The target is the CATRA-Associated Small Protein domain-containing protein from Amycolatopsis.

Target sequence: MTVLDPATTADALDVLAEIPLWTLAPAQWDAVTRDLGVLTDAVRYKETGDARAAVDRLLLAEPSRVTPIGAEPAVPAPPPVRERIALLVHALLGDGGDRRATGTR

Starting minibinder: NKNKKKKKIKKKYIIIQLIELISLLEELAENIEELREAIEEAKESAKKGGSKKEIEEDYRKIHRIYMKIKKDIKEIRQILDQLKKILKT

The two are predicted to dock like this:
Amino acid sequence: MTVLDPATTADALDVLAEIPLWTLAPAQWDAVTRDLGVLTDAVRYKETGDARAAVDRLLLAEPSRVTPIGAEPAVPAPPPVRERIALLVHALLGDGGDRRATGTR
Amino acid sequence: NKNKKKKKIKKKYIIIQLIELISLLEELAENIEELREAIEEAKESAKKGGSKKEIEEDYRKIHRIYMKIKKDIKEIRQILDQLKKILKT
């Protein structure tokens, strides 16, 4: 097992795979960056609750169908976000190699 | 003329936001029903002695539907906030 429960790990991997496809305003990317940092720390320090909360906030950060008046232009994931995602995915899959889960999806 | 055009654009935008709000409310209702059904399925699995894996999958499904509902509520709030800004003019 990663230091996380299987459900949180699966949801983390799901959202981490989606974030590179997102376009968000720069301020929204700042929030995503903070939550990725929280997730990174939660994985490192085995804080399951913090990891679950960070994953849930990232799930909610998905680009909205509602575009506010005067919104700044949405841009793709900045390089630091892409780098952090790569590190997180590697960490989660490295732990996942010890999982007892079958190959069923 | 200029003021008349601004009022027409404002009214059009309000109508578009209200139509989107209706769509989100319908989606929210659909997700609430999906949540109810997922809870019923989880209860039936528990009564029949489902495996640990089946129970975990039931919980994950329920949690993901709950997250869809939270997303719908977030977007509804965004529309309401925009409407409040427009009505302050």
């Amino acid at each position: 097992m990663t230091v996380l429960d299987p459900a949180t790990t699966a949801d983390a991997l799901d959202v981490l795979a989606e974030i590179p496809l997102w376009t968000l305003a720069p301020a929204q990317w700042d929030a995503v960056t903070r939550d990725l940092g929280v997730l990174t720390d939660a994985v490192r320090y085995k804080e399951t609750g913090d990891a679950r909360a960070a994953v849930d906030r990232l799930l909610l950060a998905e680009p909205s169908r509602v575009t506010p008046i005067g919104a700044e232009p949405a841009v793709p994931a900045p390089p630091p976000v892409r780098e952090r995602i790569a590190l997180l995915v590697h960490a989660l899959l490295g732990d996942g190699g010890d999982r007892r889960a079958t190959g069923t999806r | 003329n200029k003021n008349k055009k601004k009022k027409k654009i404002k009214k059009k935008y309000i109508i578009i936001q209200l139509i989107e709000l209706i769509s989100l409310l319908e989606e929210l209702a659909e997700n609430i029903e999906e949540l109810r059904e997922a809870i019923e399925e989880a209860k039936e699995s528990a009564k029949k002695g489902g495996s640990k894996k089946e129970i975990e999958e039931d919980y994950r499904k329920i949690h993901r539907i709950y997250m869809k509902i939270k997303k719908d509520i977030k977007e509804i709030r965004q529309i309401l906030d925009q409407l409040k800004k427009i009505l302050k003019t």

All structures and binding effects described here are computed predictions, not measurements.

## Design 1: Arg64Phe and Met67Asp

Problem: Is giving the starting binder Arg64Phe and Met67Asp harmful or helpful?

Solution: Very harmful, the prediction says. Originally, Arg64 forms salt bridges with target Asp11 and Asp14, while Met67 rests against target Asp56, Leu59 and Leu60. The variant cannot be placed reliably. Losing a positive charge and adding a negative one probably suits this acidic, partly greasy surface poorly.

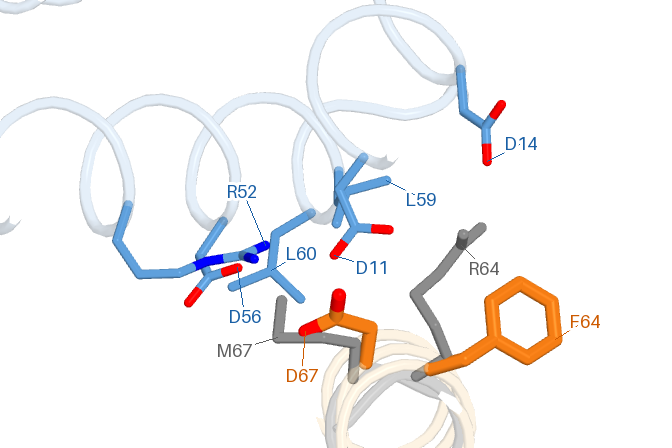
Arg64Phe and Met67Asp overlaid on the earlier pose near target Asp11, Asp14 and Leu60, with old side chains gray, new ones orange and target residues blue. The close-ups each come from a single predicted structure, whose polar contacts are dashed; only those that persist from model to model count as bonds in the text.

## Design 2: Glu20Tyr

Problem: Suppose only variants that improve binding make the budget. Does Glu20Tyr qualify?

Solution: It doesn't; predicted binding drops sharply. Binder Glu20 only grazes target Arg65, yet with tyrosine no convincing complex emerges. The ring may be too bulky here.

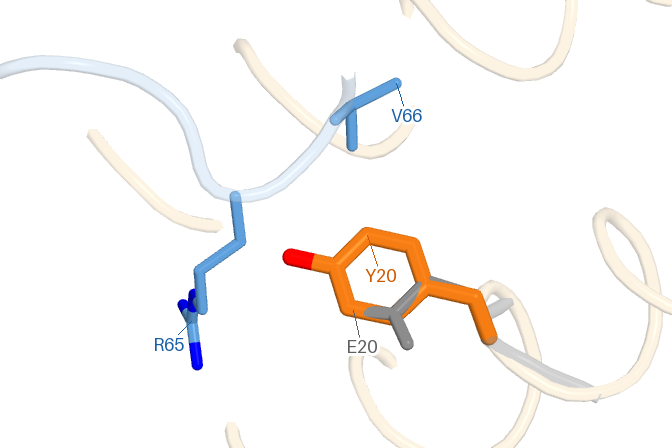
Glu20Tyr overlaid on the earlier pose, beside target Arg65 and Val66.

## Design 3: Glu75Asp

Problem: Up, down or flat: where does binding go after Glu75Asp?

Solution: Far up, as modelled. Glu75 lies along the target loop from Ser64 to Val66, engaging both the backbone and the charge of Arg65. Asp75 instead hydrogen-bonds to target Ser64, while binder Arg60 and Arg64 gain packing against target Asp11. The shorter side chain may let the whole helix settle better. This design becomes the incumbent, the base for further mutations.

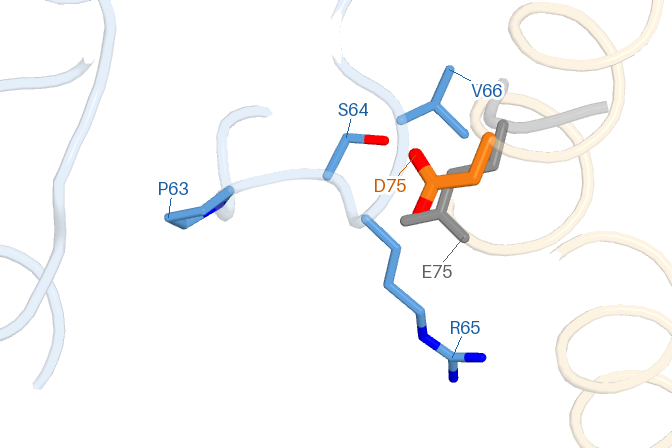
Glu75Asp beside target Pro63, Ser64, Arg65 and Val66.

## Design 4: Gln78Glu

Problem: If we swap in Gln78Glu, does the binder hold on any differently?

Solution: Not really; the predicted hold is about the same. Glutamate keeps the hydrogen bond to target Ser64 but loses contact with Val66. Elsewhere, a bond to the target backbone disappears and another forms.

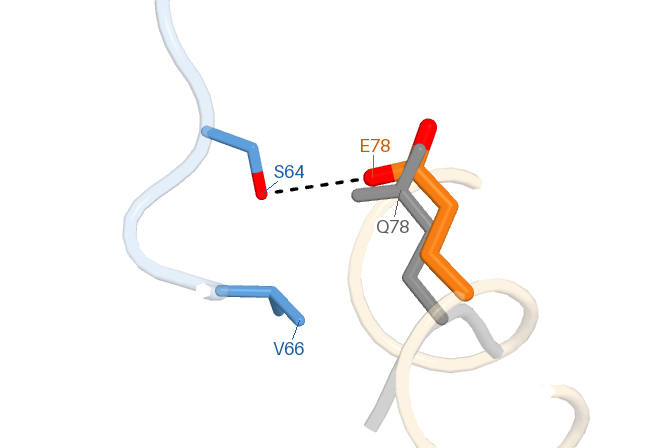
Gln78Glu beside target Ser64 and Val66.

## Design 5: Ile22Glu and Ser23Thr

Problem: What happens when the binder carries Ile22Glu and Ser23Thr?

Solution: Binding is expected to deteriorate badly. Ser23 hydrogen-bonds to target Arg65, which threonine hardly reaches. Position 22 has no lasting target contact either way, but a charge there could unsettle the binder's fold. Either mutation could be responsible.

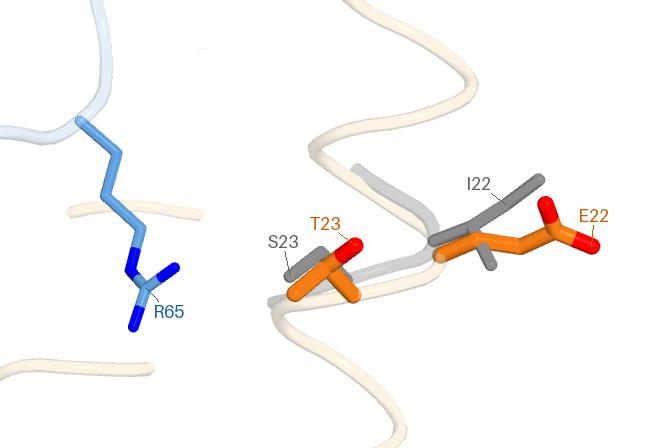
Ile22Glu and Ser23Thr, shown with target Arg65.

## Design 6: Lys71Ile

Problem: If the incumbent acquires Lys71Ile, which way does binding move?

Solution: Steeply downward, in the prediction. Isoleucine preserves the packing against target Leu60 and Glu62, but cannot donate lysine's hydrogen bonds to the backbone of Glu62 and Pro63. Binder Lys74 also releases the backbone of target Leu60. New salt bridges to target Arg65 apparently fail to compensate.

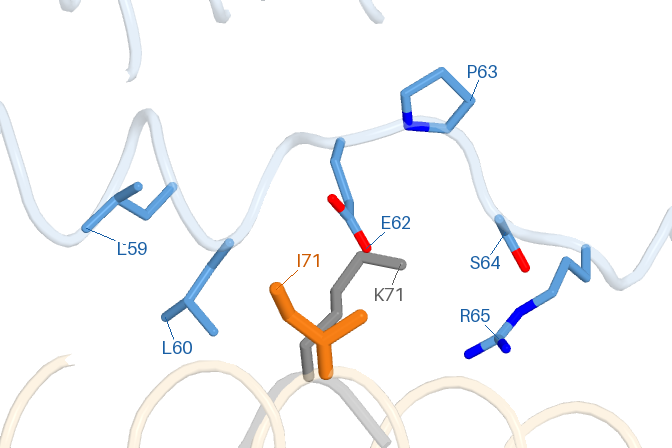
Lys71Ile beside target Leu60, Glu62 and Pro63.

## Design 7: Glu27Asp

Problem: Does Glu27Asp help or harm?

Solution: Neither, going by the prediction. Both acids form a salt bridge with target Arg65, whose long, flexible side chain can plausibly accommodate a shorter partner. The incumbent keeps Glu27.

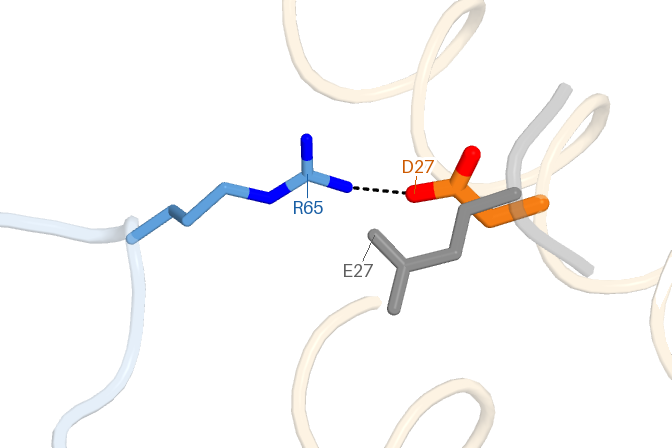
Glu27Asp beside target Arg65.

## Design 8: Lys71Glu and Gln82Glu

Problem: On a budget reserved for better binders, does Lys71Glu with Gln82Glu qualify?

Solution: No; computed binding falls heavily, with no dependable placement. Lys71 bonds to the target backbone at Glu62 and Pro63, and Gln82 does so at Ile69. Glutamate cannot donate hydrogen bonds, which could hurt at either site.

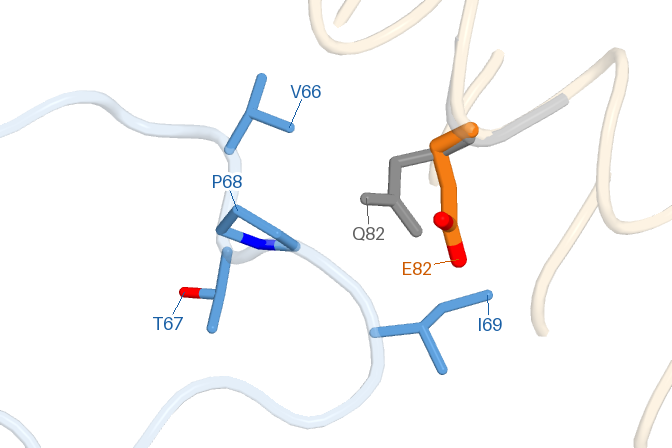
Gln82Glu overlaid on the earlier pose, near target Pro68 and Ile69.

## Design 9: Lys61Ile

Problem: Is binding up, down or flat after Lys61Ile?

Solution: Flat, as computed. Neither residue touches the target consistently, which probably explains why such different chemistry is tolerated. The mutation is not kept.

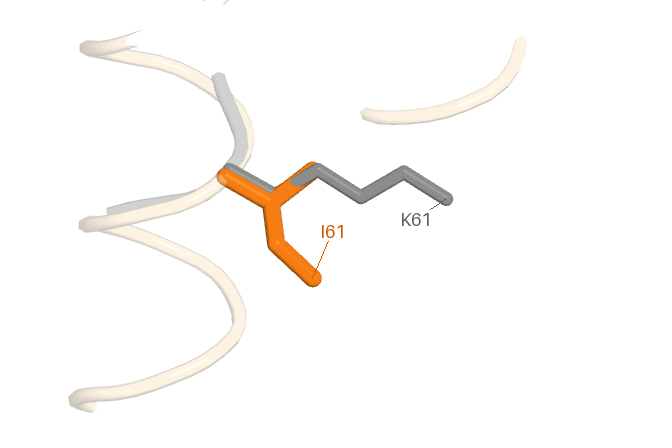
Lys61Ile, with no target residue close enough to draw.

## Design 10: Asp75Leu and Ile79Glu

Problem: With Asp75Leu and Ile79Glu swapped in, does the binder's grip change?

Solution: Yes, it is predicted to weaken greatly, and the bound arrangement becomes uncertain. Leucine cannot reproduce Asp75's hydrogen bond to target Ser64, and glutamate puts a charge where Ile79 meets the target's hydrophobic Val66. Both are plausible causes.

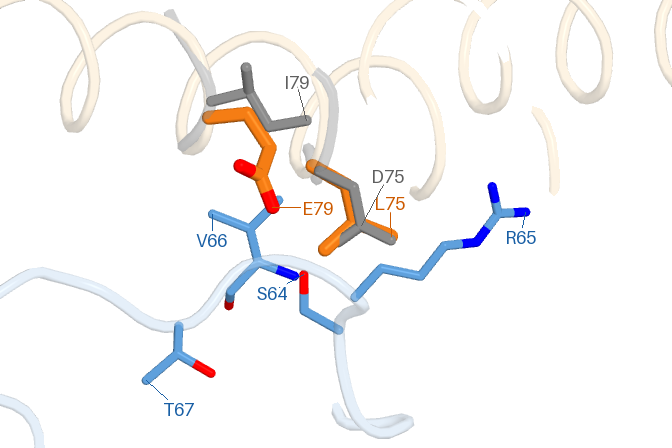
Asp75Leu and Ile79Glu overlaid on the earlier pose, near target Ser64 and Val66.

## Design 11: Gln82Arg

Problem: What becomes of binding with Gln82Arg?

Solution: It deteriorates severely in the model, which finds no trustworthy fit. Gln82 sits against target Pro68 and bonds to the backbone of Ile69. Arginine can donate hydrogen bonds too, so its length or charge may be the obstacle.

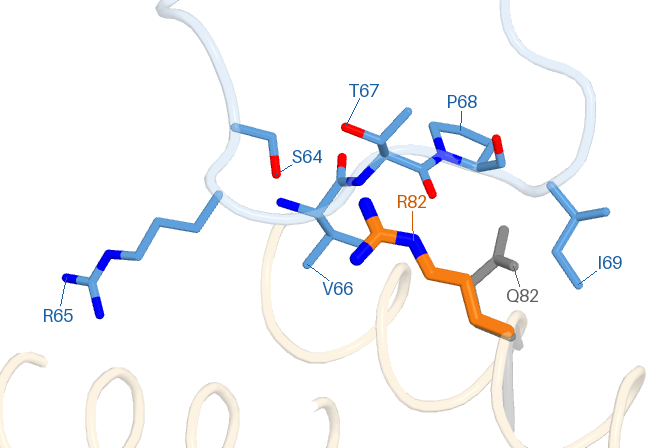
Gln82Arg overlaid on the earlier pose, near target Thr67, Pro68 and Ile69.

## Design 12: Glu27Leu and Met67Leu

Problem: Imagine the incumbent gains Glu27Leu and Met67Leu. Where does binding move?

Solution: Downward, according to the prediction. Leu27 still touches target Arg65 but cannot form a salt bridge, whereas Leu67 retains methionine's contacts with target Asp56, Leu59 and Leu60. The lost charge pair is the likelier cause, though this design does not isolate it.

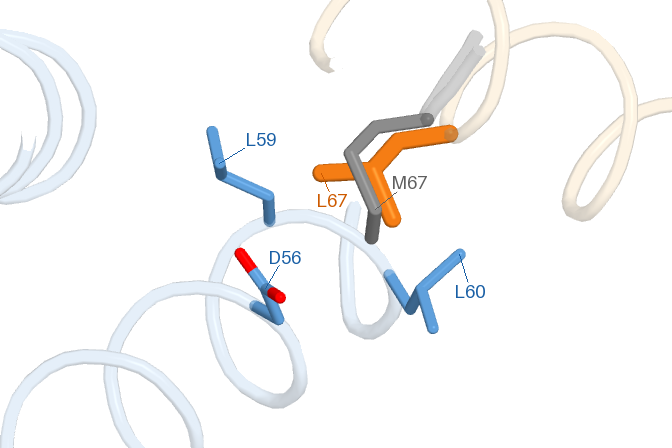
Met67Leu beside target Asp56, Leu59 and Leu60.

## Design 13: Arg64Glu and Lys71Glu

Problem: Are Arg64Glu and Lys71Glu together harmful or helpful?

Solution: Very harmful, the computation suggests, and no reliable complex results. Arg64 pairs with target Asp11 and Asp14, and Lys71 lies against target Glu62. Reversing both charges probably turns attraction into repulsion.

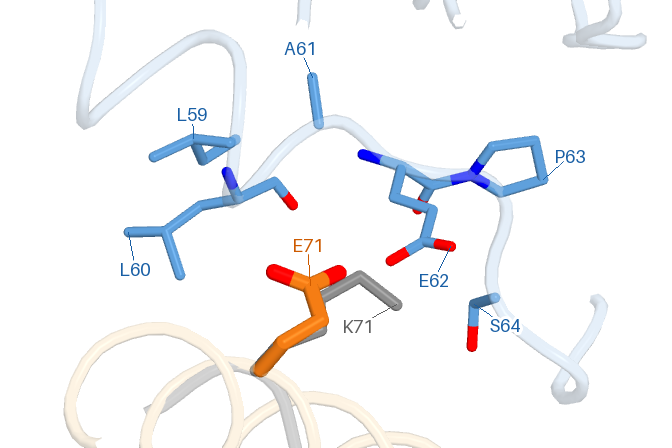
Lys71Glu overlaid on the earlier pose, near target Leu60, Glu62 and Pro63.

## Design 14: Asp75Asn

Problem: If only improvements are worth paying for, does Asp75Asn qualify?

Solution: It doesn't; modelled binding plunges. Asparagine is about the size of aspartate, yet it loses the hydrogen bond to target Ser64 and merely brushes the loop. Binder Arg60 and Arg64 lose some packing too. Charge seems to matter here as well as length.

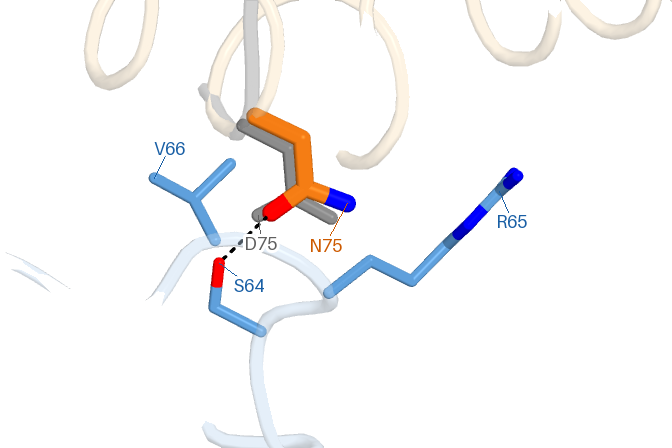
Asp75Asn beside target Ser64, Arg65 and Val66.

## Design 15: Glu20Asp and Ile79Ala

Problem: Up, down or flat after Glu20Asp and Ile79Ala?

Solution: Up, by prediction. Where Glu20 only skims target Arg65, Asp20 hydrogen-bonds to both the side chain and backbone of target Thr67. Ala79 still touches target Val66. Binder Ile16 and Gln17 now reach Thr67 too, and Asp75 bonds to the backbone of target Arg65. Smaller side chains may let the loop nestle closer, though neither mutation can take sole credit. Both join the incumbent.

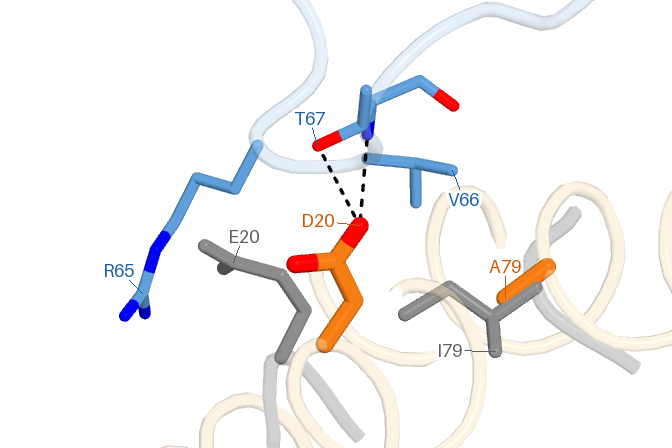
Glu20Asp and Ile79Ala beside target Arg65, Val66 and Thr67.

## Design 16: Met67Leu

Problem: Does swapping in Met67Leu alone alter the binder's hold?

Solution: Not really; computed binding is level, although leucine keeps contact with target Asp56 while losing Leu59 and Leu60. This points further toward Glu27Leu as the trouble in design 12, albeit on a different background. Met67 stays.

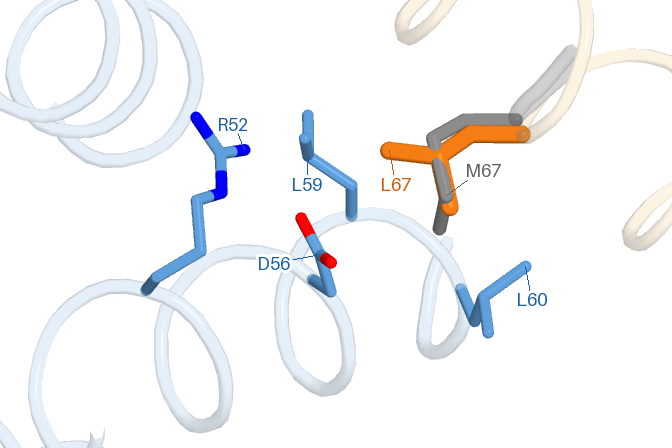
Met67Leu with target Arg52, Asp56, Leu59 and Leu60.

## Design 17: Asp75Tyr

Problem: What happens to binding when the binder carries Asp75Tyr?

Solution: A large decline is predicted. Tyrosine trades aspartate's hydrogen bonds with target Ser64 and Arg65 for one to the backbone of Glu62, and lies along Glu62 to Ser64. Binder Ile16, Gln17 and Asp20 lose contacts with target Thr67, suggesting that the ring displaces the loop.

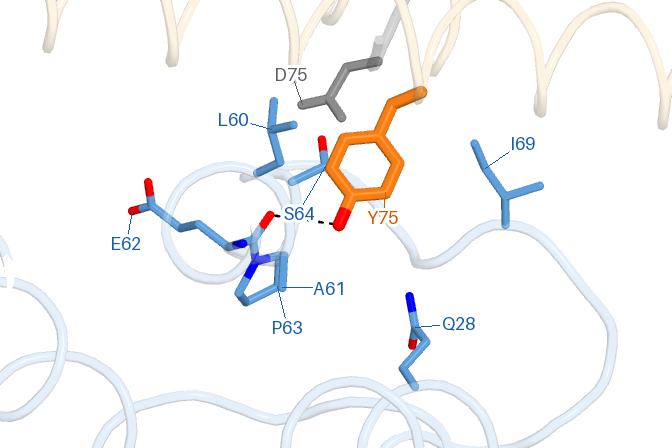
Asp75Tyr beside target Glu62, Pro63 and Ser64.

## Design 18: Glu27Asp

Problem: If the current incumbent acquires Glu27Asp, which way does binding move?

Solution: Probably nowhere; the prediction is flat. As in design 7, the salt bridge to target Arg65 survives the shortening, and the mutation is not adopted.

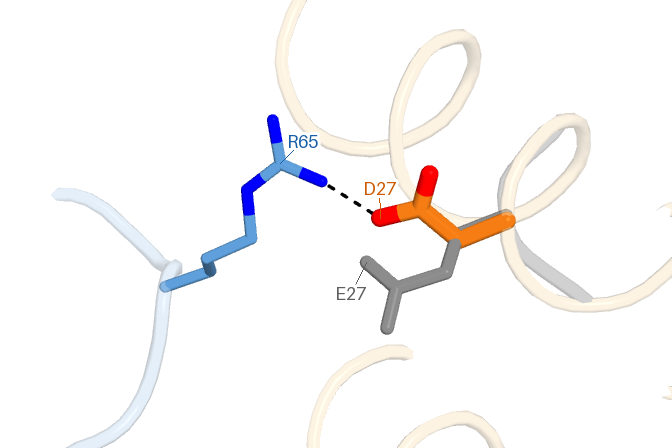
Glu27Asp shown with target Arg65.

## Design 19: Lys71Arg and Gln82Glu

Problem: Is Lys71Arg with Gln82Glu harmful or helpful?

Solution: Strongly harmful, as modelled. Arg71 gains a salt bridge to target Glu62 but lacks lysine's backbone bonds. Glu82 still touches target Pro68 but lacks glutamine's bonds to the backbone of Thr67 and Ile69. The binder's first helix also loses contacts with target Thr67. The missing backbone bonds probably matter, though the two mutations cannot be separated.

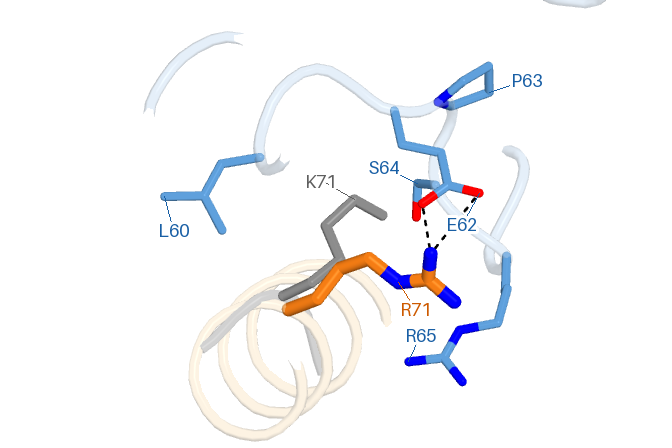
Lys71Arg beside target Leu60, Glu62 and Pro63.

## What the predictions favor

The best design carries Glu20Asp, Glu75Asp and Ile79Ala. Its interface is confidently modelled, and it is predicted to bind far better than the starting binder.

Final sequence: NKNKKKKKIKKKYIIIQLIDLISLLEELAENIEELREAIEEAKESAKKGGSKKEIEEDYRKIHRIYMKIKKDIKDIRQALDQLKKILKT

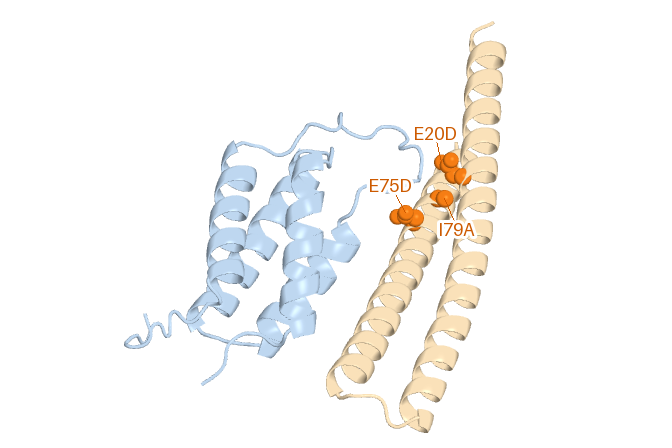
The final complex, with the target pale blue, the binder pale orange and the side chains changed by Glu20Asp, Glu75Asp and Ile79Ala as orange spheres.

Against the target's helices, the favored design places arginines at binder positions 60 and 64, opposite Asp11 and Asp14. Methionine or leucine serves at binder position 67.

Along the target loop from Glu62 to Ile69, the predictions favor well-fitted hydrogen bonds, many to the backbone. The binder supplies them through Lys71, Gln82 and especially Asp75, which outperforms glutamate, asparagine and tyrosine. The compact pair Asp20 and Ala79 suits target Thr67 and Val66, and either acid at binder position 27 can pair with target Arg65.

The predictions argue against tyrosine at binder positions 20 and 75, isoleucine at 71 and arginine at 82. Acids at 22, 64, 67, 71, 79 and 82 also look risky, though each appears only alongside another mutation. Here, a new salt bridge seems a poor trade for hydrogen bonds to the loop's backbone.